The surface this minibinder covered had a greasy middle and a charged rim. Leucines, a methionine and a phenylalanine lay along helices and loops of the target, a putative enzyme from Bacillota, with acidic and basic side chains close by. Every structure and outcome here was computed, and none was measured.

The target sequence: MEPELLIICCGNRYSSDDAVGLHVAWKLKEMKLPEGVQLIEAGTPGLNLLDLWEGVQQVIIVDAVISGSDPGIIHLFDGASLPPRGFLPLCLHGFNVIDAIELARKMDRLPARLRILGIEILTEEAYYEGLSERVAAAVEPACERVLEEAAKMRG

The starting binder, with 75 residues in three helices: SQKEEIKAILSALHRKFMRLVRKLEEMGDDKETTLRLIERLEIAARNALRIKREVEELGEPLTDMEYYILKSFFA

Predicted structure:
Amino acid sequence: MEPELLIICCGNRYSSDDAVGLHVAWKLKEMKLPEGVQLIEAGTPGLNLLDLWEGVQQVIIVDAVISGSDPGIIHLFDGASLPPRGFLPLCLHGFNVIDAIELARKMDRLPARLRILGIEILTEEAYYEGLSERVAAAVEPACERVLEEAAKMRG
Amino acid sequence: SQKEEIKAILSALHRKFMRLVRKLEEMGDDKETTLRLIERLEIAARNALRIKREVEELGEPLTDMEYYILKSFFA
């Protein structure tokens, strides 16, 4: 049976702060998720994002963003009406989440309700494990925000 | 092997990107957003083949870190 709501956490484990979405996933796994909510640790899904959410009506994506805000700031976007491109600098990997969402819209494959929780990072150029201090401090607040949004979307 | 798995993933990804390019072109929509998507898909498709060639040219097996990064990055 398809979940009522799917949380998709994206990131690259070996790319410093670009792993923040995975850290959110790991913290959420320590918590009890509401009935009907599933969590996927998706890495950097690219176009597979469309397949991952196929048949699911309500989706929350968690990912790193670079927009010029201070690291650790949490942004929330409605996937049906993404803000101007200059506000949401894309993930620096190949075909990113925003590209996938734009494609899904063109192909009529968006979930009925899609929210994107973006965690501000400074850069993803370093290839090592570990979050910077300010981004690490955002993980628990991000988990709380994800669960709040999941409750709103279901209710 | 891990190298063969990664190469197969990159080949499948290239085919997926080019299939989507064709679908967007068949729509006949000349809007800027559609043309931009086509351009990005074509760049991504070229990158998939470039990385596949780089993996083929490696003289050594992939390390666990390299394998994880490549598999996660393009999976």

In the starting model, the binder's first helix lay against target L47, L103 and M107. Its second helix met target F95, D99, E102 and K106, and its third reached the loops bearing target Y14 and H93. Each step mutated the parent sequence, meaning the best binder up to that point.

The first step, L24A, underperformed badly in silico. Binder L24, in the first helix, had rested against target L103, and with alanine there the complex had no reliable predicted arrangement. Trimming the leucine to a methyl group probably left a gap in the hydrophobic packing.

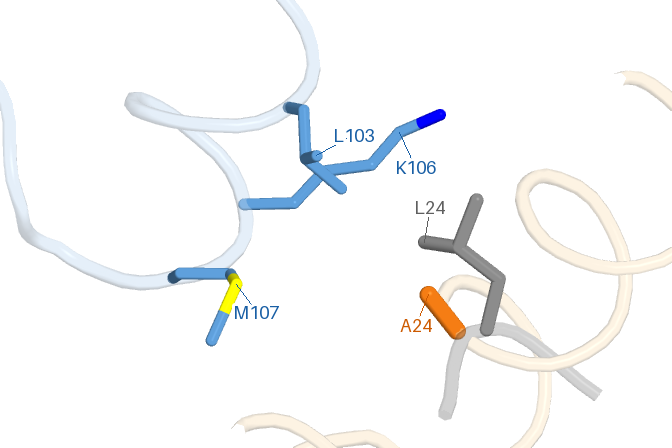
L24A, with the old side chain in gray, the new one in orange, and target L103, K106 and M107 in blue. Dashes in these pictures mark polar contacts in a single prediction; some don't hold up in repeat predictions, and the text doesn't count them.

One helical turn away, L20K was predicted to diminish binding sharply. The leucine had touched target L47 and L103, whereas the lysine variant could not be placed with confidence. A likely reason was the cost of pulling a charged group out of water and setting it among leucines.

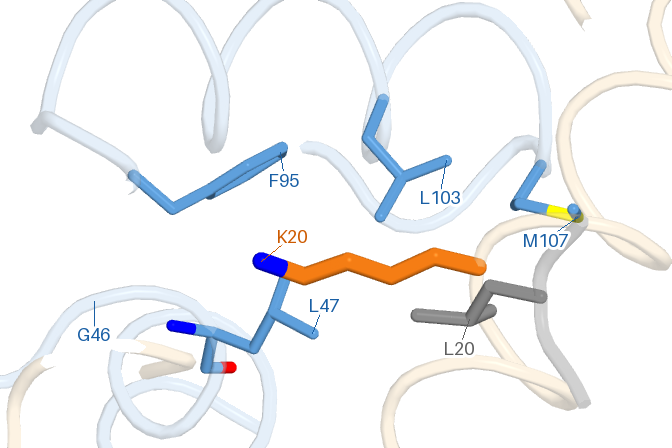
L20K, laid onto the earlier design's pose, near target L47, F95, L103 and M107.

T34E, in the second helix, also fell far below the parent sequence in silico. The threonine had hydrogen-bonded to target K106. Glutamate might seem a natural partner for that lysine, but no dependable pose emerged, perhaps because the longer side chain did not fit where the short hydroxyl-bearing one had.

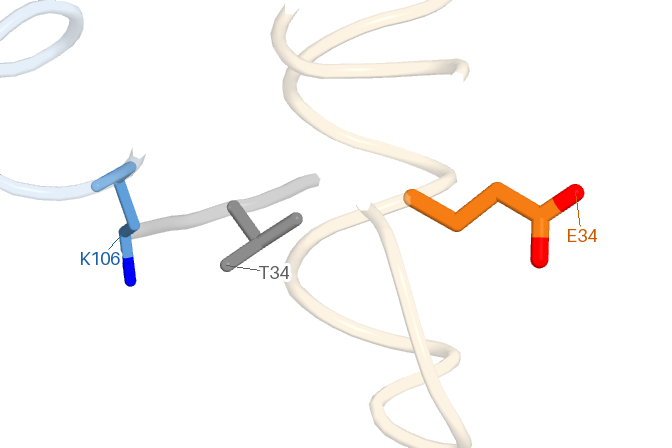
T34E, laid onto the earlier design's pose, beside target K106.

With F74S, in the third helix, predicted binding dropped steeply and the binder's placement became uncertain. The phenylalanine had made no consistent contact with the target, so contacts did not explain the loss. It may have supported the binder's own fold.

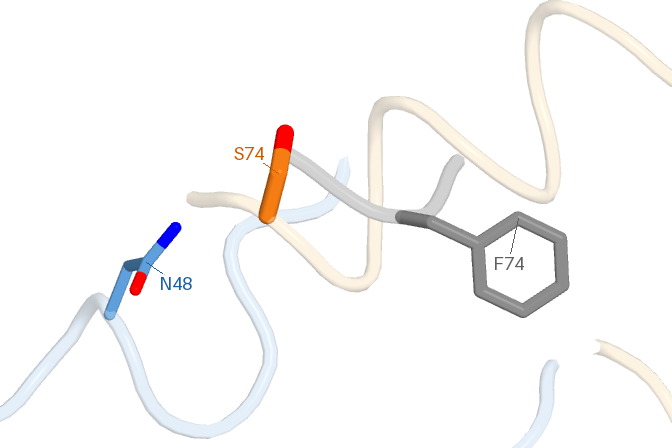
F74S, laid onto the earlier design's pose, with target N48.

The next step, L20Y, outperformed the starting design by a wide margin in silico. Tyrosine kept the leucine's contacts with target L47 and L103, extended to target M107 and hydrogen-bonded to target R109. It seemed well suited to the edge of a greasy patch, where a ring can cover nonpolar surface while a hydroxyl meets a polar neighbor. Y20 became part of the parent sequence.

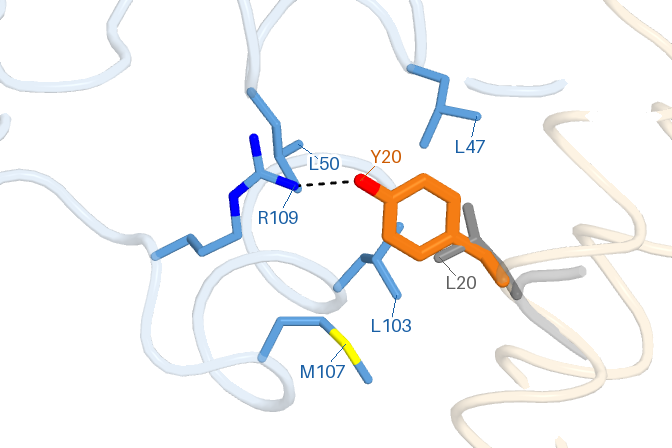
L20Y among target L47, L50, L103, M107 and R109.

Made together, Y20T and D29E were predicted to diminish binding. Threonine held on to target L103 but gave up the tyrosine's reach to target L47, M107 and R109. In the binder's loop, E29 formed a salt bridge with target K106, which D29 had only grazed in the parent sequence. Losing the ring was the likelier cause, although this step did not separate the mutations.

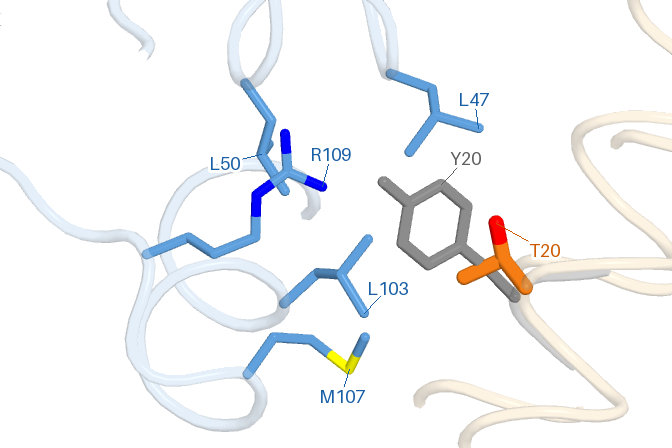
Y20T with target L47, L50, L103, M107 and R109.

R40N underperformed the parent sequence in silico. This second-helix arginine had formed a salt bridge with target D99, though it also sat near the like charge of target R85. Asparagine leaned on target F95 instead. The salt bridge was apparently worth more than any relief from repulsion.

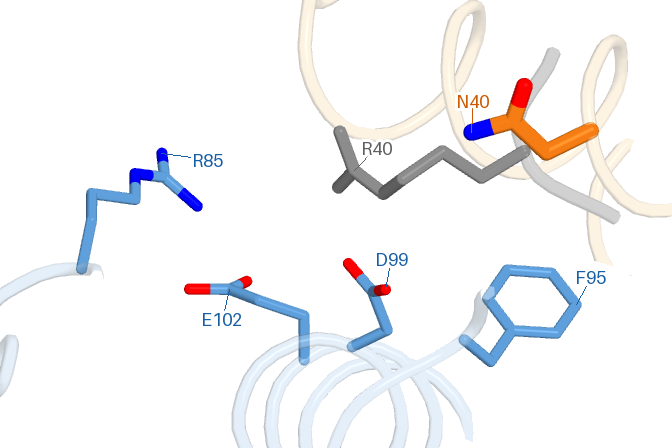
R40N near target R85, F95, D99 and E102.

The conservative mutation M65L, in the third helix, diminished predicted binding. Both side chains lay against target Y14 and Y127, so a change of partners could not account for it. Flexible, unbranched methionine may simply have fitted those rings more closely.

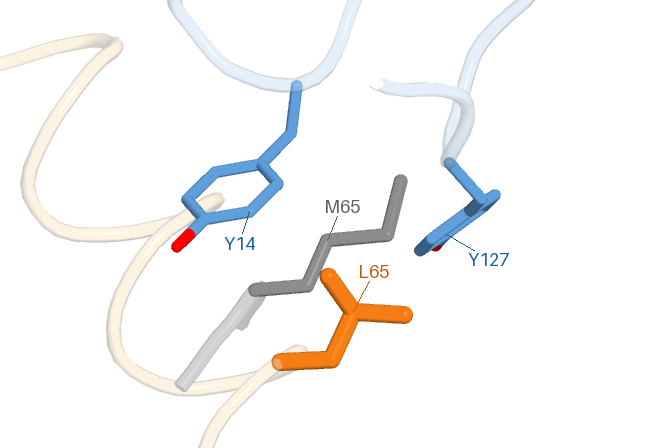
M65L beside target Y14 and Y127.

N47M left predicted binding about where it was. The binder's second-helix asparagine had only brushed target H93, and methionine settled against target G94. That new loop contact brought no clear advantage, and N47 stayed.

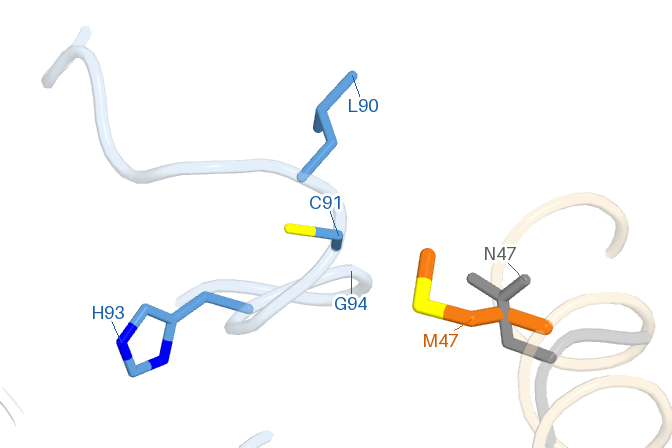
N47M with target L90, C91, H93 and G94.

Back in the first helix, L24W underperformed severely in silico. The leucine had by then been nestled against target L103 and M107, and with tryptophan no convincing complex was predicted. Since alanine had also fared badly, the site seemed to need a side chain of intermediate size.

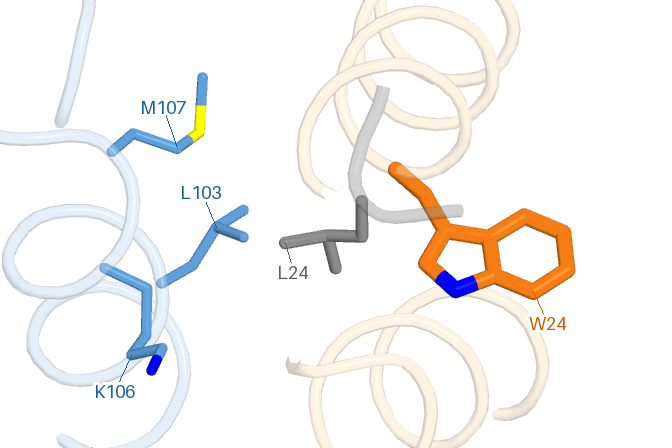
L24W facing target L103, K106 and M107.

F17A, in the same helix, was predicted to boost binding. The phenylalanine had pressed against target L47 and F95, while alanine scarcely reached the former. Its neighbors gained contacts, however: binder L13 with target L47, binder Y20 with target L50, and binder L24 with target K106. Removing a bulky ring may have let the whole helix seat better. A17 joined Y20 in the parent sequence.

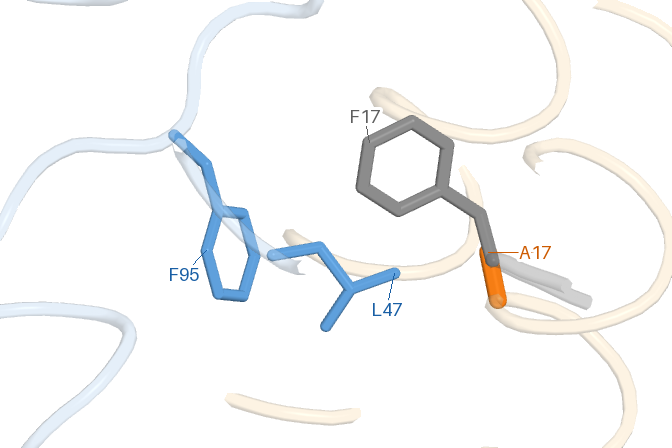
F17A next to target L47 and F95.

On that background, R40Y greatly diminished predicted binding. Arginine had formed salt bridges with target D99 and E102. Tyrosine instead lay against target L47, H93 and F95, and the binder shifted, losing the hydrogen bond from its T34 to target K106. As with asparagine, new packing did not seem to replace a positive charge facing the target's acidic patch.

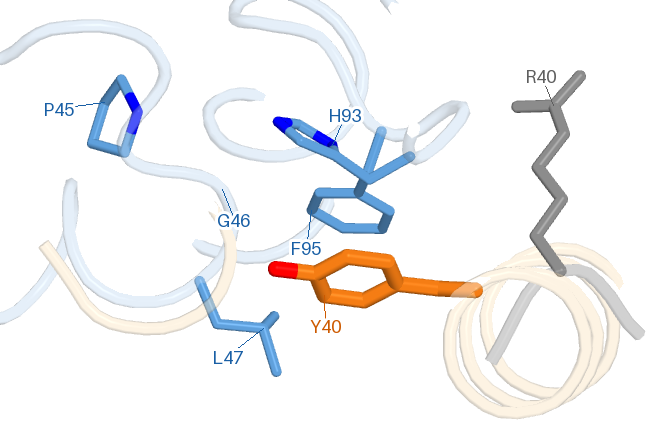
R40Y, with the old binder laid onto the new pose, near target L47, H93 and F95.

L24K underperformed heavily in silico. Leucine had been in contact with target K106 and M107, and the lysine variant found no trustworthy pose. The mutation probably both spoiled a nonpolar contact and put a positive charge next to the target's own lysine.

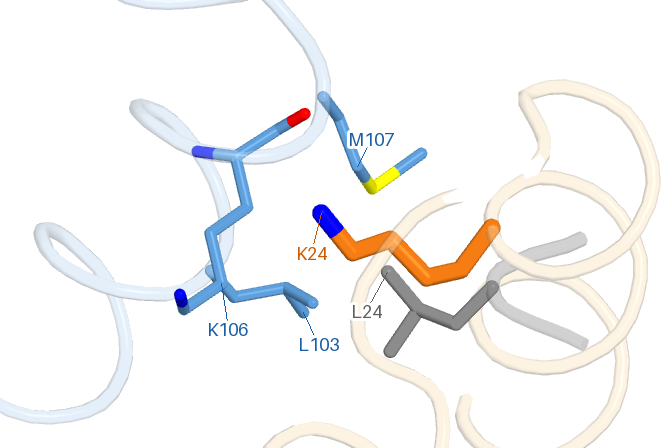
L24K with target L103, K106 and M107.

Next door, K23L performed on a par with the parent sequence in silico and was not kept. Lysine and leucine each rested on target M107, which suggested that the hydrocarbon stem of the lysine had already supplied what this contact needed.

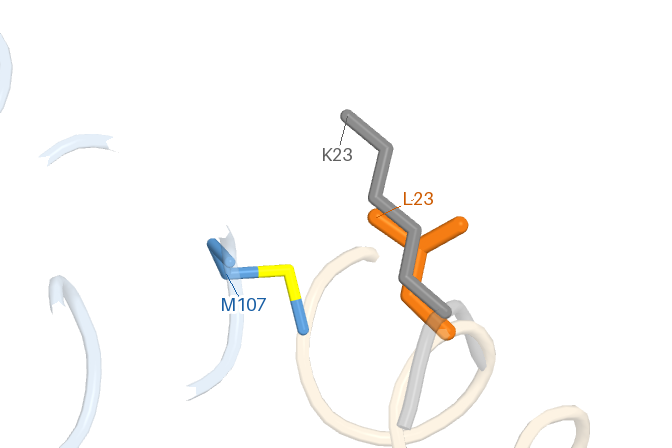
K23L beside target M107.

The combination of A17W and L24I was predicted to diminish binding drastically. Binder A17 had skimmed target L47, and binder L24 had met target K106 and M107, but the double mutant could not be positioned reliably. Tryptophan restored bulk where trimming had helped, and isoleucine moved a branch closer to the backbone at a sensitive position. Either or both could have been responsible.

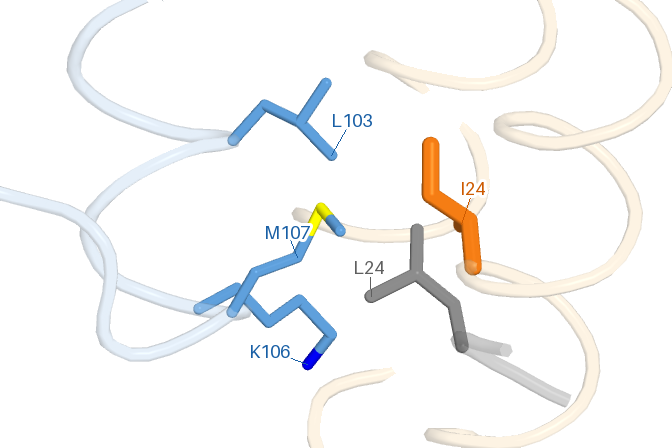
L24I near target L103, K106 and M107.

Reversing a charge with K23E made little difference to predicted binding. Glutamate lay against target M107 just as lysine and leucine had, so the position appeared largely indifferent to charge. The parent sequence retained K23.

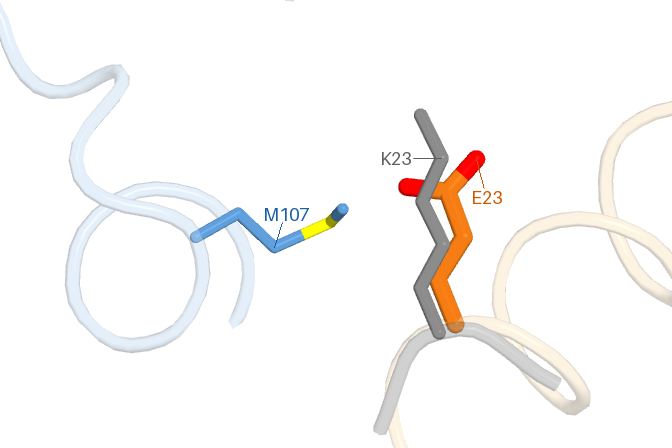
K23E beside target M107.

L13Y and K31D together outperformed the parent sequence in silico and were carried forward. In the first helix, tyrosine preserved the leucine's packing with target L47 and H93, added target N48, and hydrogen-bonded to the backbone of target L47. In the loop, binder K31 had hovered at the edge of contact with target K106, and aspartate turned that meeting of like charges into a salt bridge. Both changes made chemical sense, but neither was tested alone.

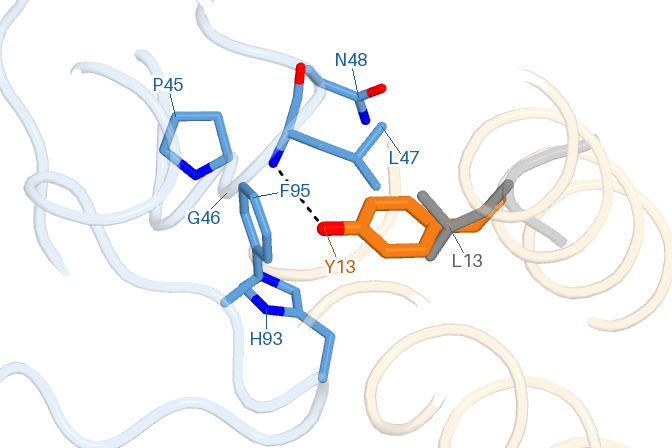
L13Y among target P45, G46, L47, N48, H93 and F95.

Pairing L37M with I69Q roughly matched the parent sequence in silico. In the second helix, methionine touched target F95, D99, E102 and L103, as leucine had. In the third, glutamine kept the isoleucine's contact with target Y14 and added a hydrogen bond to target N12. Such a bond can be worth little when it merely replaces one to water, or the mutations may have offset each other. Neither was kept.

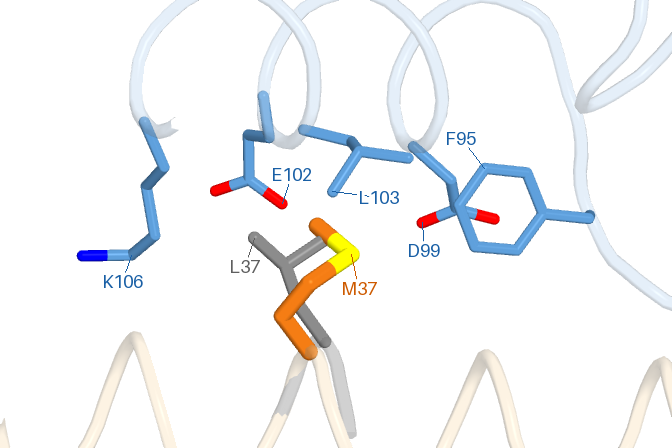
L37M with target F95, D99, E102, L103 and K106.

The best design overall therefore carried L13Y, F17A, L20Y and K31D. It far outperformed the starting binder in silico, and its interface was predicted with confidence.

Its sequence: SQKEEIKAILSAYHRKAMRYVRKLEEMGDDDETTLRLIERLEIAARNALRIKREVEELGEPLTDMEYYILKSFFA

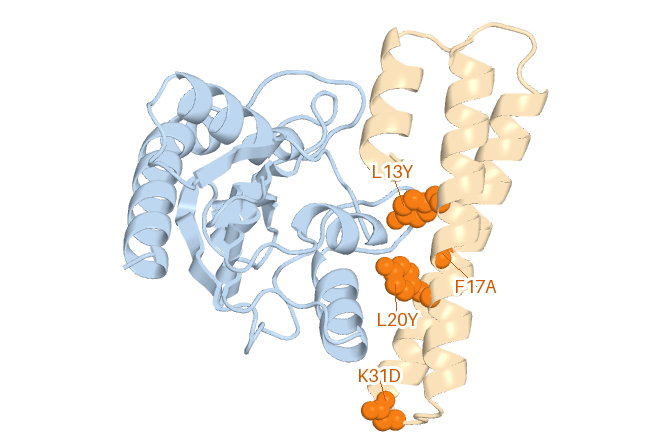
The whole final complex, with the target in pale blue, the binder in pale orange, and the side chains changed by L13Y, F17A, L20Y and K31D as orange spheres.

Against this target, the predictions favored a first helix fitted closely to the hydrophobic patch of target L47, L103 and M107. That meant tyrosine at binder position 20, to cover the patch and reach target R109, leucine at 24, and a small residue at 17. Tyrosine at binder position 13 was favored in company with aspartate at 31, while 23 accepted positive, negative and nonpolar side chains.

At the rim, the predictions favored complementary polar groups: arginine at binder position 40 for target D99, and threonine at 34 with acidic loop residues around target K106. In the third helix they favored keeping binder M65 against the target's tyrosines, along with binder F74, which in the final model lay against target L92 and H93. The changes to avoid in the binder were lysine at 20 or 24, a much smaller or larger side chain at 24, glutamate at 34, serine at 74, and trading the charge at 40 for extra packing.